# Editing a minibinder against a VapC family toxin

The target is a VapC family toxin from a type II toxin-antitoxin system in Burkholderiales: MCSTPTSCRNSGTAKPNPSAAVREWAASVPQSSFFLSAITVLELETGILRLERREPPQGGALRRWFDGLRDAFDGRILPFDDRAAMLCAPMHVPDPKDYRDAMIAATAIAHRFTLVTRNVRDFEQTAVKLFDPWTGGR

The starting design is a minibinder of 73 residues: QPVLFDIDYPPEDEDYNEEDDEIFEVRNKKGEVIMFILNSKGGPTIGPKVELTEEEKKEKKKLFRALFKELRR

Predicted complex (target, then binder):
């Protein structure tokens, strides 16, 4: 039945498409309302630098993408500053937490922004406001 | 209502099926593509505005999977 590569898909069965919720939400929000954390920029740059060493063609392609992303978010990349650091520190005590998650949450809290993420579990123990566009804000 | 957008990939312990990865176009009210989102269990990845062919989408998925592997290390 599905032995041929081009005909294995069941085109007659509709699958749930959670991406429709993400597309509708993103279309409802002005582009100027989207921000990134400097921690996200740090992580992406780190990963791209690593990939440029191991897989130069892939690293180069991602470098070009990342340059475009930074340009698109120019003026909308939030710093990790003193206020965010003071909010972040308690998240690591008494039990260590993933530093990137805590720093990102603290940045959002410091600016009173909602953190938009699919990985709500990573942030549930923080005071950050969360929104998961894949589930429509659940 | 400004938002901070998290670009992240979950820890390796979570179920991951690369057949669930999709690249989606996000359009404004004028119909213009304003960003791309890689739909993976690790969360969306936002890219620059471009119209992509199916081959370009497939290649972009491979690039972002490689990047997320580096981020999980």
């Amino acid at each position: 039945m599905c032995s041929t590569p081009t005909s294995c898909r069941n085109s007659g069965t509709a699958k749930p498409n959670p991406s429709a919720a993400v597309r509708e939400w993103a279309a409802s929000v002005p582009q100027s309302s989207f921000f990134l954390s400097a921690i996200t920029v740090l992580e992406l740059e780190t990963g791209i630098l690593r990939l440029e060493r191991r897989e130069p063609p892939q690293g180069g392609a991602l470098r070009r993408w990342f340059d475009g992303l930074r340009d698109a978010f120019d003026g909308r990349i939030l710093p990790f500053d003193d206020r965010a650091a003071m909010l972040c520190a308690p998240m690591h005590v008494p039990d260590p937490k993933d530093y990137r998650d805590a720093m990102i949450a603290a940045t959002a809290i410091a600016h009173r922004f909602t953190l938009v993420t699919r990985n709500v579990r990573d942030f549930e123990q923080t005071a950050v406001k969360l929104f998961d566009p894949w589930t429509g804000g659940r | 209502q400004p938002v901070l957008f998290d670009i992240d990939y979950p820890p390796e312990d979570e179920d991951y099926n690369e057949e669930d990865d999709e690249i989606f176009e996000v359009r404004n009210k004028k119909g213009e593509v304003i960003m791309f989102i890689l739909n993976s269990k690790g969360g969306p990845t936002i890219g620059p505005k471009v119209e992509l062919t199916e081959e370009e989408k497939k290649e972009k998925k491979k690039l972002f999977r490689a990047l997320f592997k580096e981020l999980r290390r």

The binder's first strand lies between two target strands, bonding to the backbone around F35 and V116. The following loop meets the target's R100 and N119, while the binder's helix rests against target helices bearing L51, L62 and W65. All structures and binding changes here are computed predictions, not measurements. Each design edits the running best, initially the starting sequence.

## The helix and the strands

If the E70D variant were built, would it bind better than the starting design? Probably not; it is predicted to fall short. On the binder's helix, E70 lies against the target's G47, R50 and L51 and forms a salt bridge with R54. Aspartate keeps the charge but may lack the reach, a tentative reading because the edited binder cannot be placed reliably.

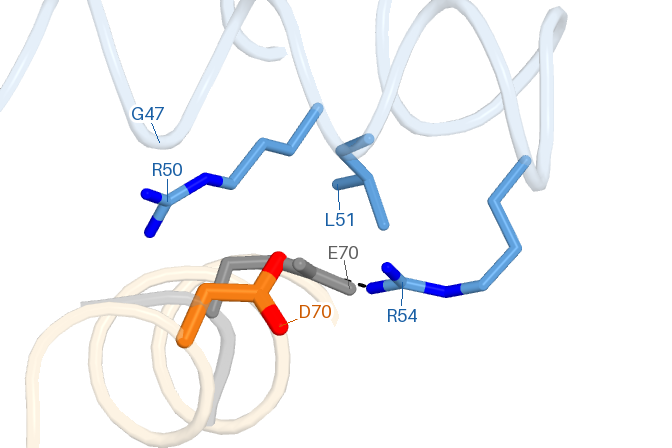
E70D beside target G47, R50, L51 and R54, with the old side chain gray, the new one orange and target residues blue. Each close-up shows one of several predicted models, with close polar atoms joined by dashes; the description keeps to bonds found in a majority of the models.

Could P44S and E55K together strengthen binding? Yes, predicted binding improves, and both edits enter the running best. In the binder's fourth strand, P44 has no stable partner, whereas S44 meets the target's W134. Helix position 55 makes no lasting contact either way. Serine may suit a strand better than proline does, but neither edit is tested alone.

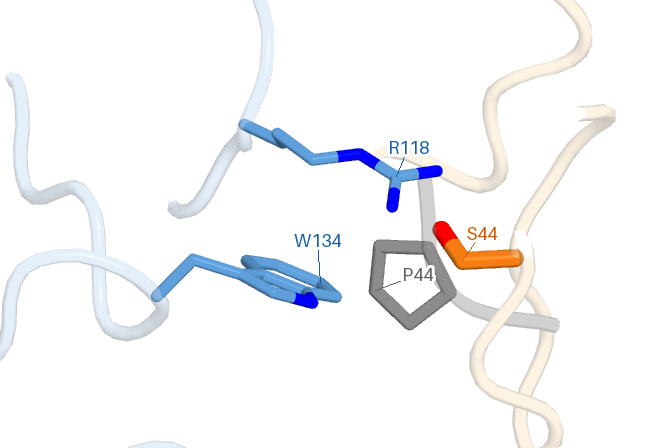
P44S with the target's R118 and W134.

True or false: L4D would raise affinity. False; predicted affinity drops steeply. On the first strand, L4 fills a largely hydrophobic target pocket that includes F35, L36, L78, A108, F113 and L115, while its backbone bonds to T114 and V116. The aspartate variant has no dependable placement. Burying a charge among those side chains is probably costly.

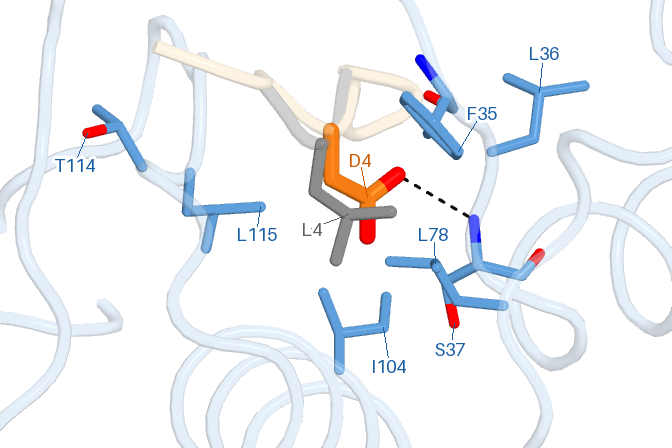
L4D among target residues including F35, L36, L78 and L115.

Do F36I and F64W leave binding unchanged? No, computed binding falls sharply. The third strand's F36 grazes the target's W65, and isoleucine loses that touch. At helix position 64, tryptophan meets the target's L62 and W65 just as phenylalanine does. Elsewhere, binder E22 loses a salt bridge to target R23. The larger ring may shift the fit, though either edit could be responsible.

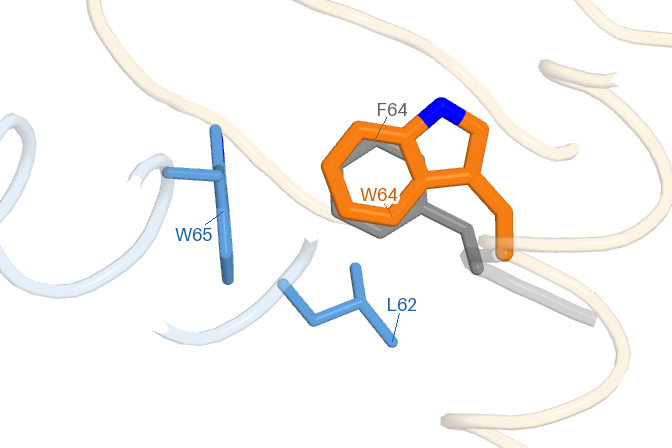
F64W with the target's L62 and W65.

Would a variant with F36Y beat the running best? Most likely, yes: predicted binding improves, and the edit is kept. Tyrosine adds a hydroxyl capable of hydrogen bonding, yet in this model it only brushes the target's W65, as phenylalanine does. Binder E70 gains contact with target G47, and binder A66 loses target L51. These shifts do not clearly explain the gain.

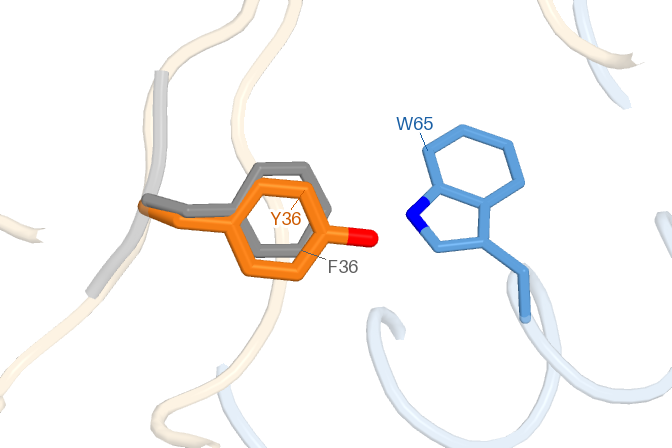
F36Y beside the target's W65.

## In and around the paired strands

Could I34K tighten binding? No, it is predicted to weaken it greatly. On the third strand, I34 rests against the target's Q31 and shares a backbone hydrogen bond with it. Lysine keeps the contact but loses the bond, and binder L4 loses touch with target L78. Branched isoleucine may hold this strand in shape better than flexible lysine.

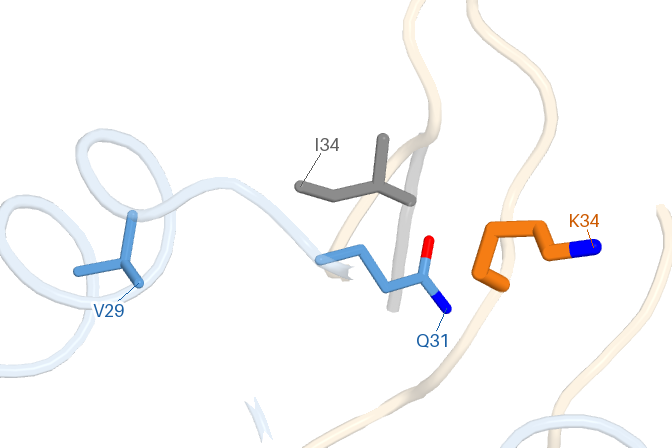
I34K near the target's V29 and Q31.

True or false: F5I would boost affinity. False; modelled affinity is far lower. The first strand's F5 touches the target's W25 and V116. Isoleucine retains V116 and the backbone bond to target F35, but trades W25 for F34. Nearby, binder I7 loses target L36 and L44. Hydrophobicity alone seems insufficient here, and the ring's size and flat shape may matter.

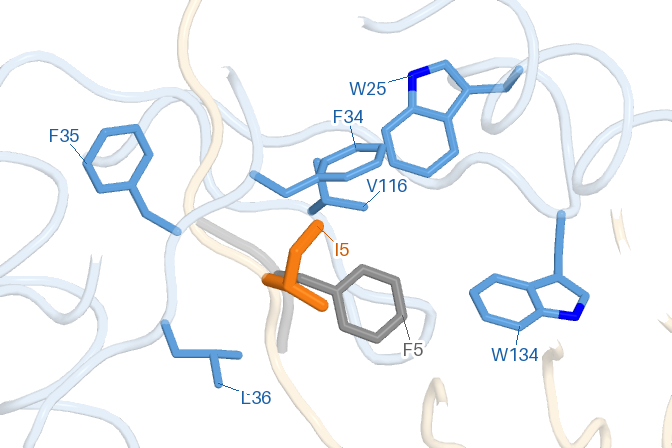
F5I among target residues including W25, F34, V116 and W134.

Does binding stay level with L4Y and F64V? No, the prediction is much worse. The edits replace the leucine in the target's pocket and the helix ring that meets target L62 and W65, and no trustworthy arrangement of the complex emerges. Tyrosine may crowd the pocket and valine may leave a gap, but their effects cannot be separated.

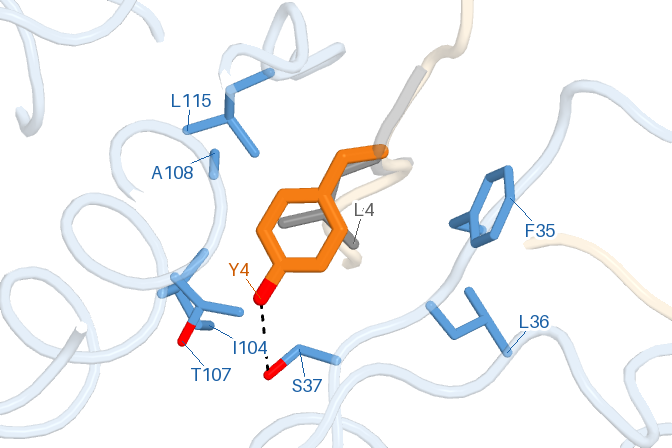
L4Y among target residues including F35, I104, A108 and L115.

If built, would L4K outperform the running best? Probably not; it is expected to fall far short. Where leucine nestles among the target's F35, F113 and L115, lysine's contacts are unknown because the modelled complex is uncertain. Both charges fare badly at this position, suggesting that the pocket needs a nonpolar occupant.

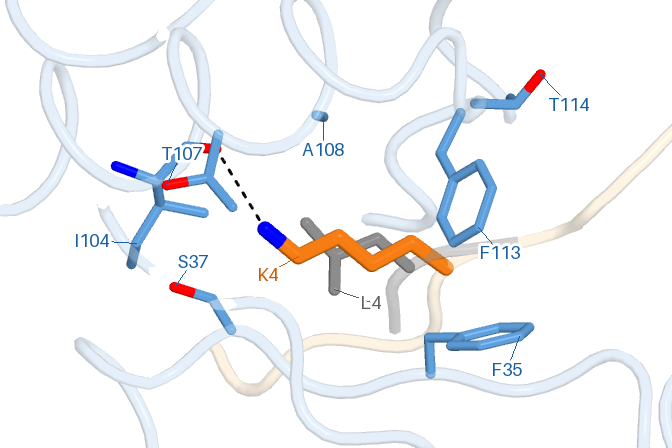
L4K among target residues including F35, T107, A108 and F113.

Could M35L improve binding? No, predicted binding stays about level, so the running best keeps methionine. Both side chains lean on the target's F34 from the binder's third strand. They are hydrophobic and similar in size, which may be all this contact requires.

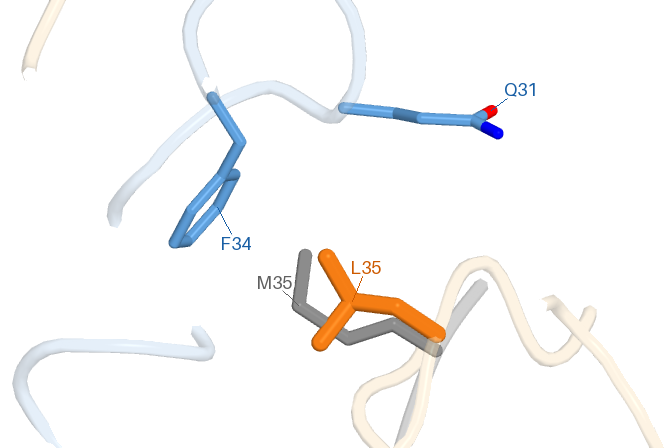
M35L with the target's Q31 and F34.

## The loops and neighbouring strands

True or false: K49G would increase affinity. True; predicted affinity rises, and G49 joins the running best. Neither residue holds a contact with the target from this loop after the fourth strand. The only contact change is that binder I7 loses target L36, which does not explain the improvement. Glycine might let the loop turn more comfortably.

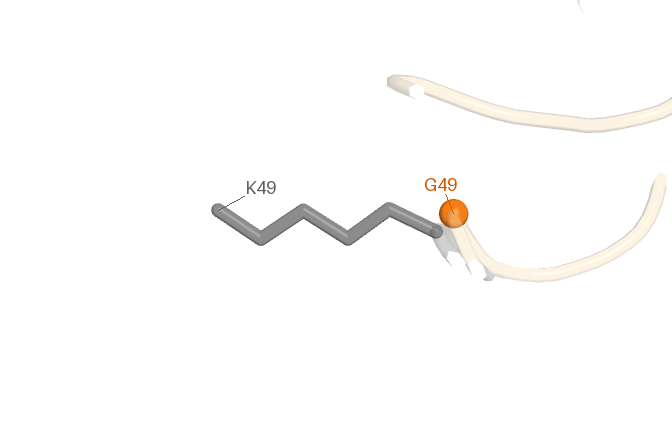
K49G, with no target residue close enough to be drawn.

Does E19N leave binding as it is? No, computed binding declines. This binder loop position has no consistent target partner before or after. Elsewhere, some contacts appear, but binder D8 loses its salt bridge to target R118 and sits near the similarly charged target D122. Removing the charge at position 19 may therefore act indirectly.

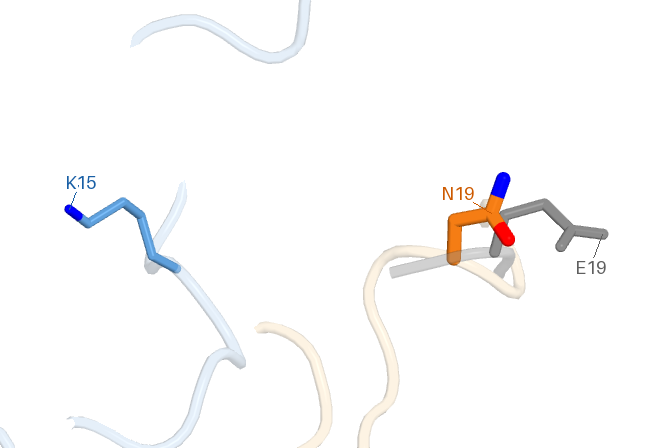
E19N with the target's K15.

Would a V3I variant bind better than the running best? Probably not; they are predicted to be about even, and valine stays. Both first-strand residues touch the target's W25, F34 and V116 and pair with its backbone at S33 and F35. Both are branched and well suited to strands, and the extra carbon apparently adds little.

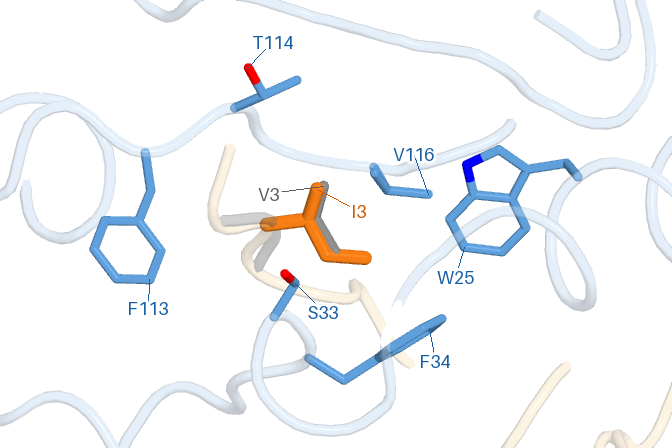
V3I among target residues including W25, S33, F34 and V116.

Could S40Q strengthen the interaction? No, predicted binding weakens. At this third-strand position, glutamine preserves serine's backbone hydrogen bond to the target's R118. However, binder D8 switches its salt bridge from target R118 to R100, and binder Y9 loses a hydrogen bond to target E43. The longer side chain may disturb this polar network.

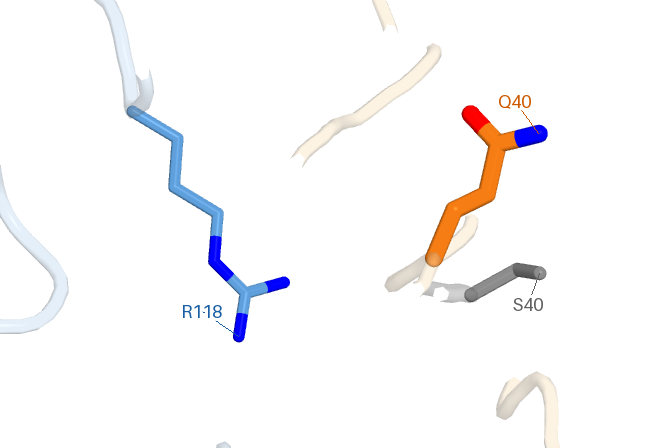
S40Q beside the target's R118.

## Charged and aromatic side chains

True or false: Y36N with R73F would raise affinity. False; computed affinity goes down. In the current running best, Y36 hydrogen bonds to the target's W65, a contact the shorter asparagine loses. At the binder's tail, R73F removes a positive charge near target R54 but finds no stable partner. The lost bond may outweigh any relief from repulsion, though the pair leaves that unresolved.

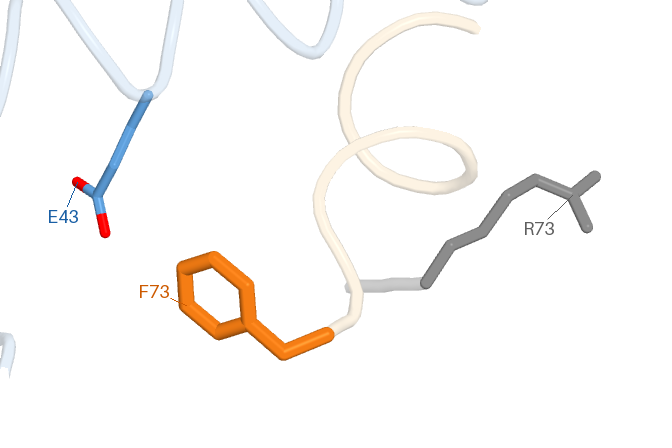
R73F with the target's E43, the old binder laid onto the new pose.

Is binding unaffected by D8Q? No, it is predicted to decrease. In the loop after the first strand, D8 forms a salt bridge with the target's R118 and a hydrogen bond with its N119. Neutral glutamine keeps N119 but loses R118, suggesting that the negative charge contributes something hydrogen bonding alone cannot replace.

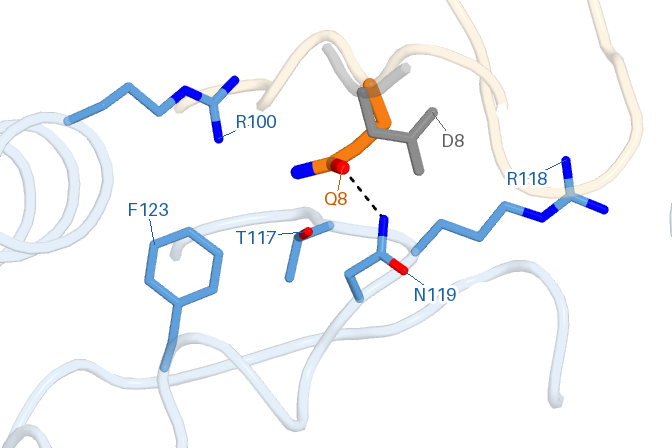
D8Q among target residues including R100, R118 and N119.

If F24L and K41E were built together, would they beat the running best? Probably not; predicted binding is far weaker. On the second strand, F24 covers the target's V22 and R23, whereas leucine meets S19 and V22. Binder loop residue 41 only skims target R118 with either charge, and D8 loses its salt bridge to that arginine. The missing ring, the charge reversal or both could be the cause.

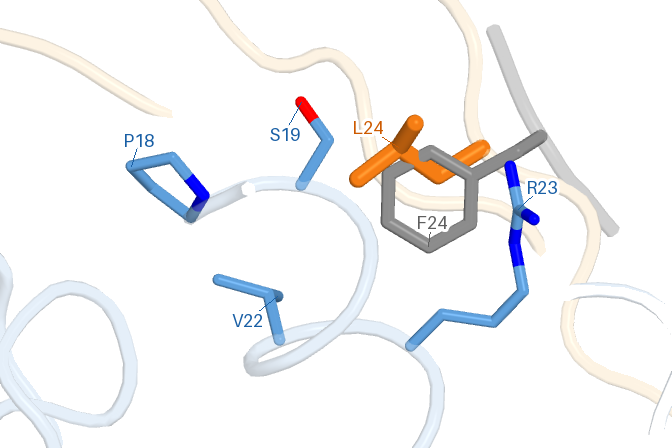
F24L with the target's P18, S19, V22 and R23.

## The whole interface

The overall best carries P44S, E55K, F36Y and K49G. Its interface is modelled with confidence, and it is predicted to bind far better than the start.

Its sequence is: QPVLFDIDYPPEDEDYNEEDDEIFEVRNKKGEVIMYILNSKGGSTIGPGVELTEKEKKEKKKLFRALFKELRR

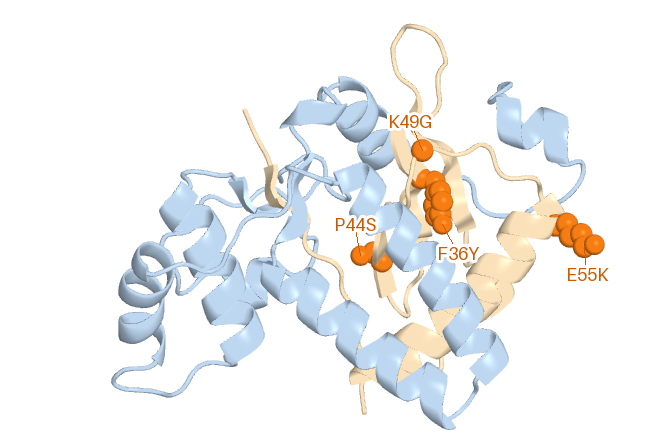
The final complex, with the target pale blue, the binder pale orange and side chains that differ from the start as orange spheres.

Against this target, the predictions favor a first strand that pairs with the target's backbone and presents closely fitting hydrophobic side chains. That means valine or isoleucine at binder position 3, leucine in the pocket at 4, and phenylalanine at 5. Around the target's R118, they favor aspartate at binder position 8 and a small serine at 40.

On the third strand, the preferred residues are isoleucine at 34, methionine or leucine at 35, and tyrosine at 36. The binder's helix supplies a hydrophobic face through L63, F64 and L67, with glutamate at 70 reaching the target's R54. Glycine is favored at binder position 49 despite making no lasting contact. Support for the binder's F24, S44, K55 and F64 is less certain, since they change only in paired edits.

Above all, the predictions argue against a charge at binder position 4, isoleucine in place of the ring at 5, and lysine at 34. They also discourage neutralizing D8, lengthening S40 or shortening E70.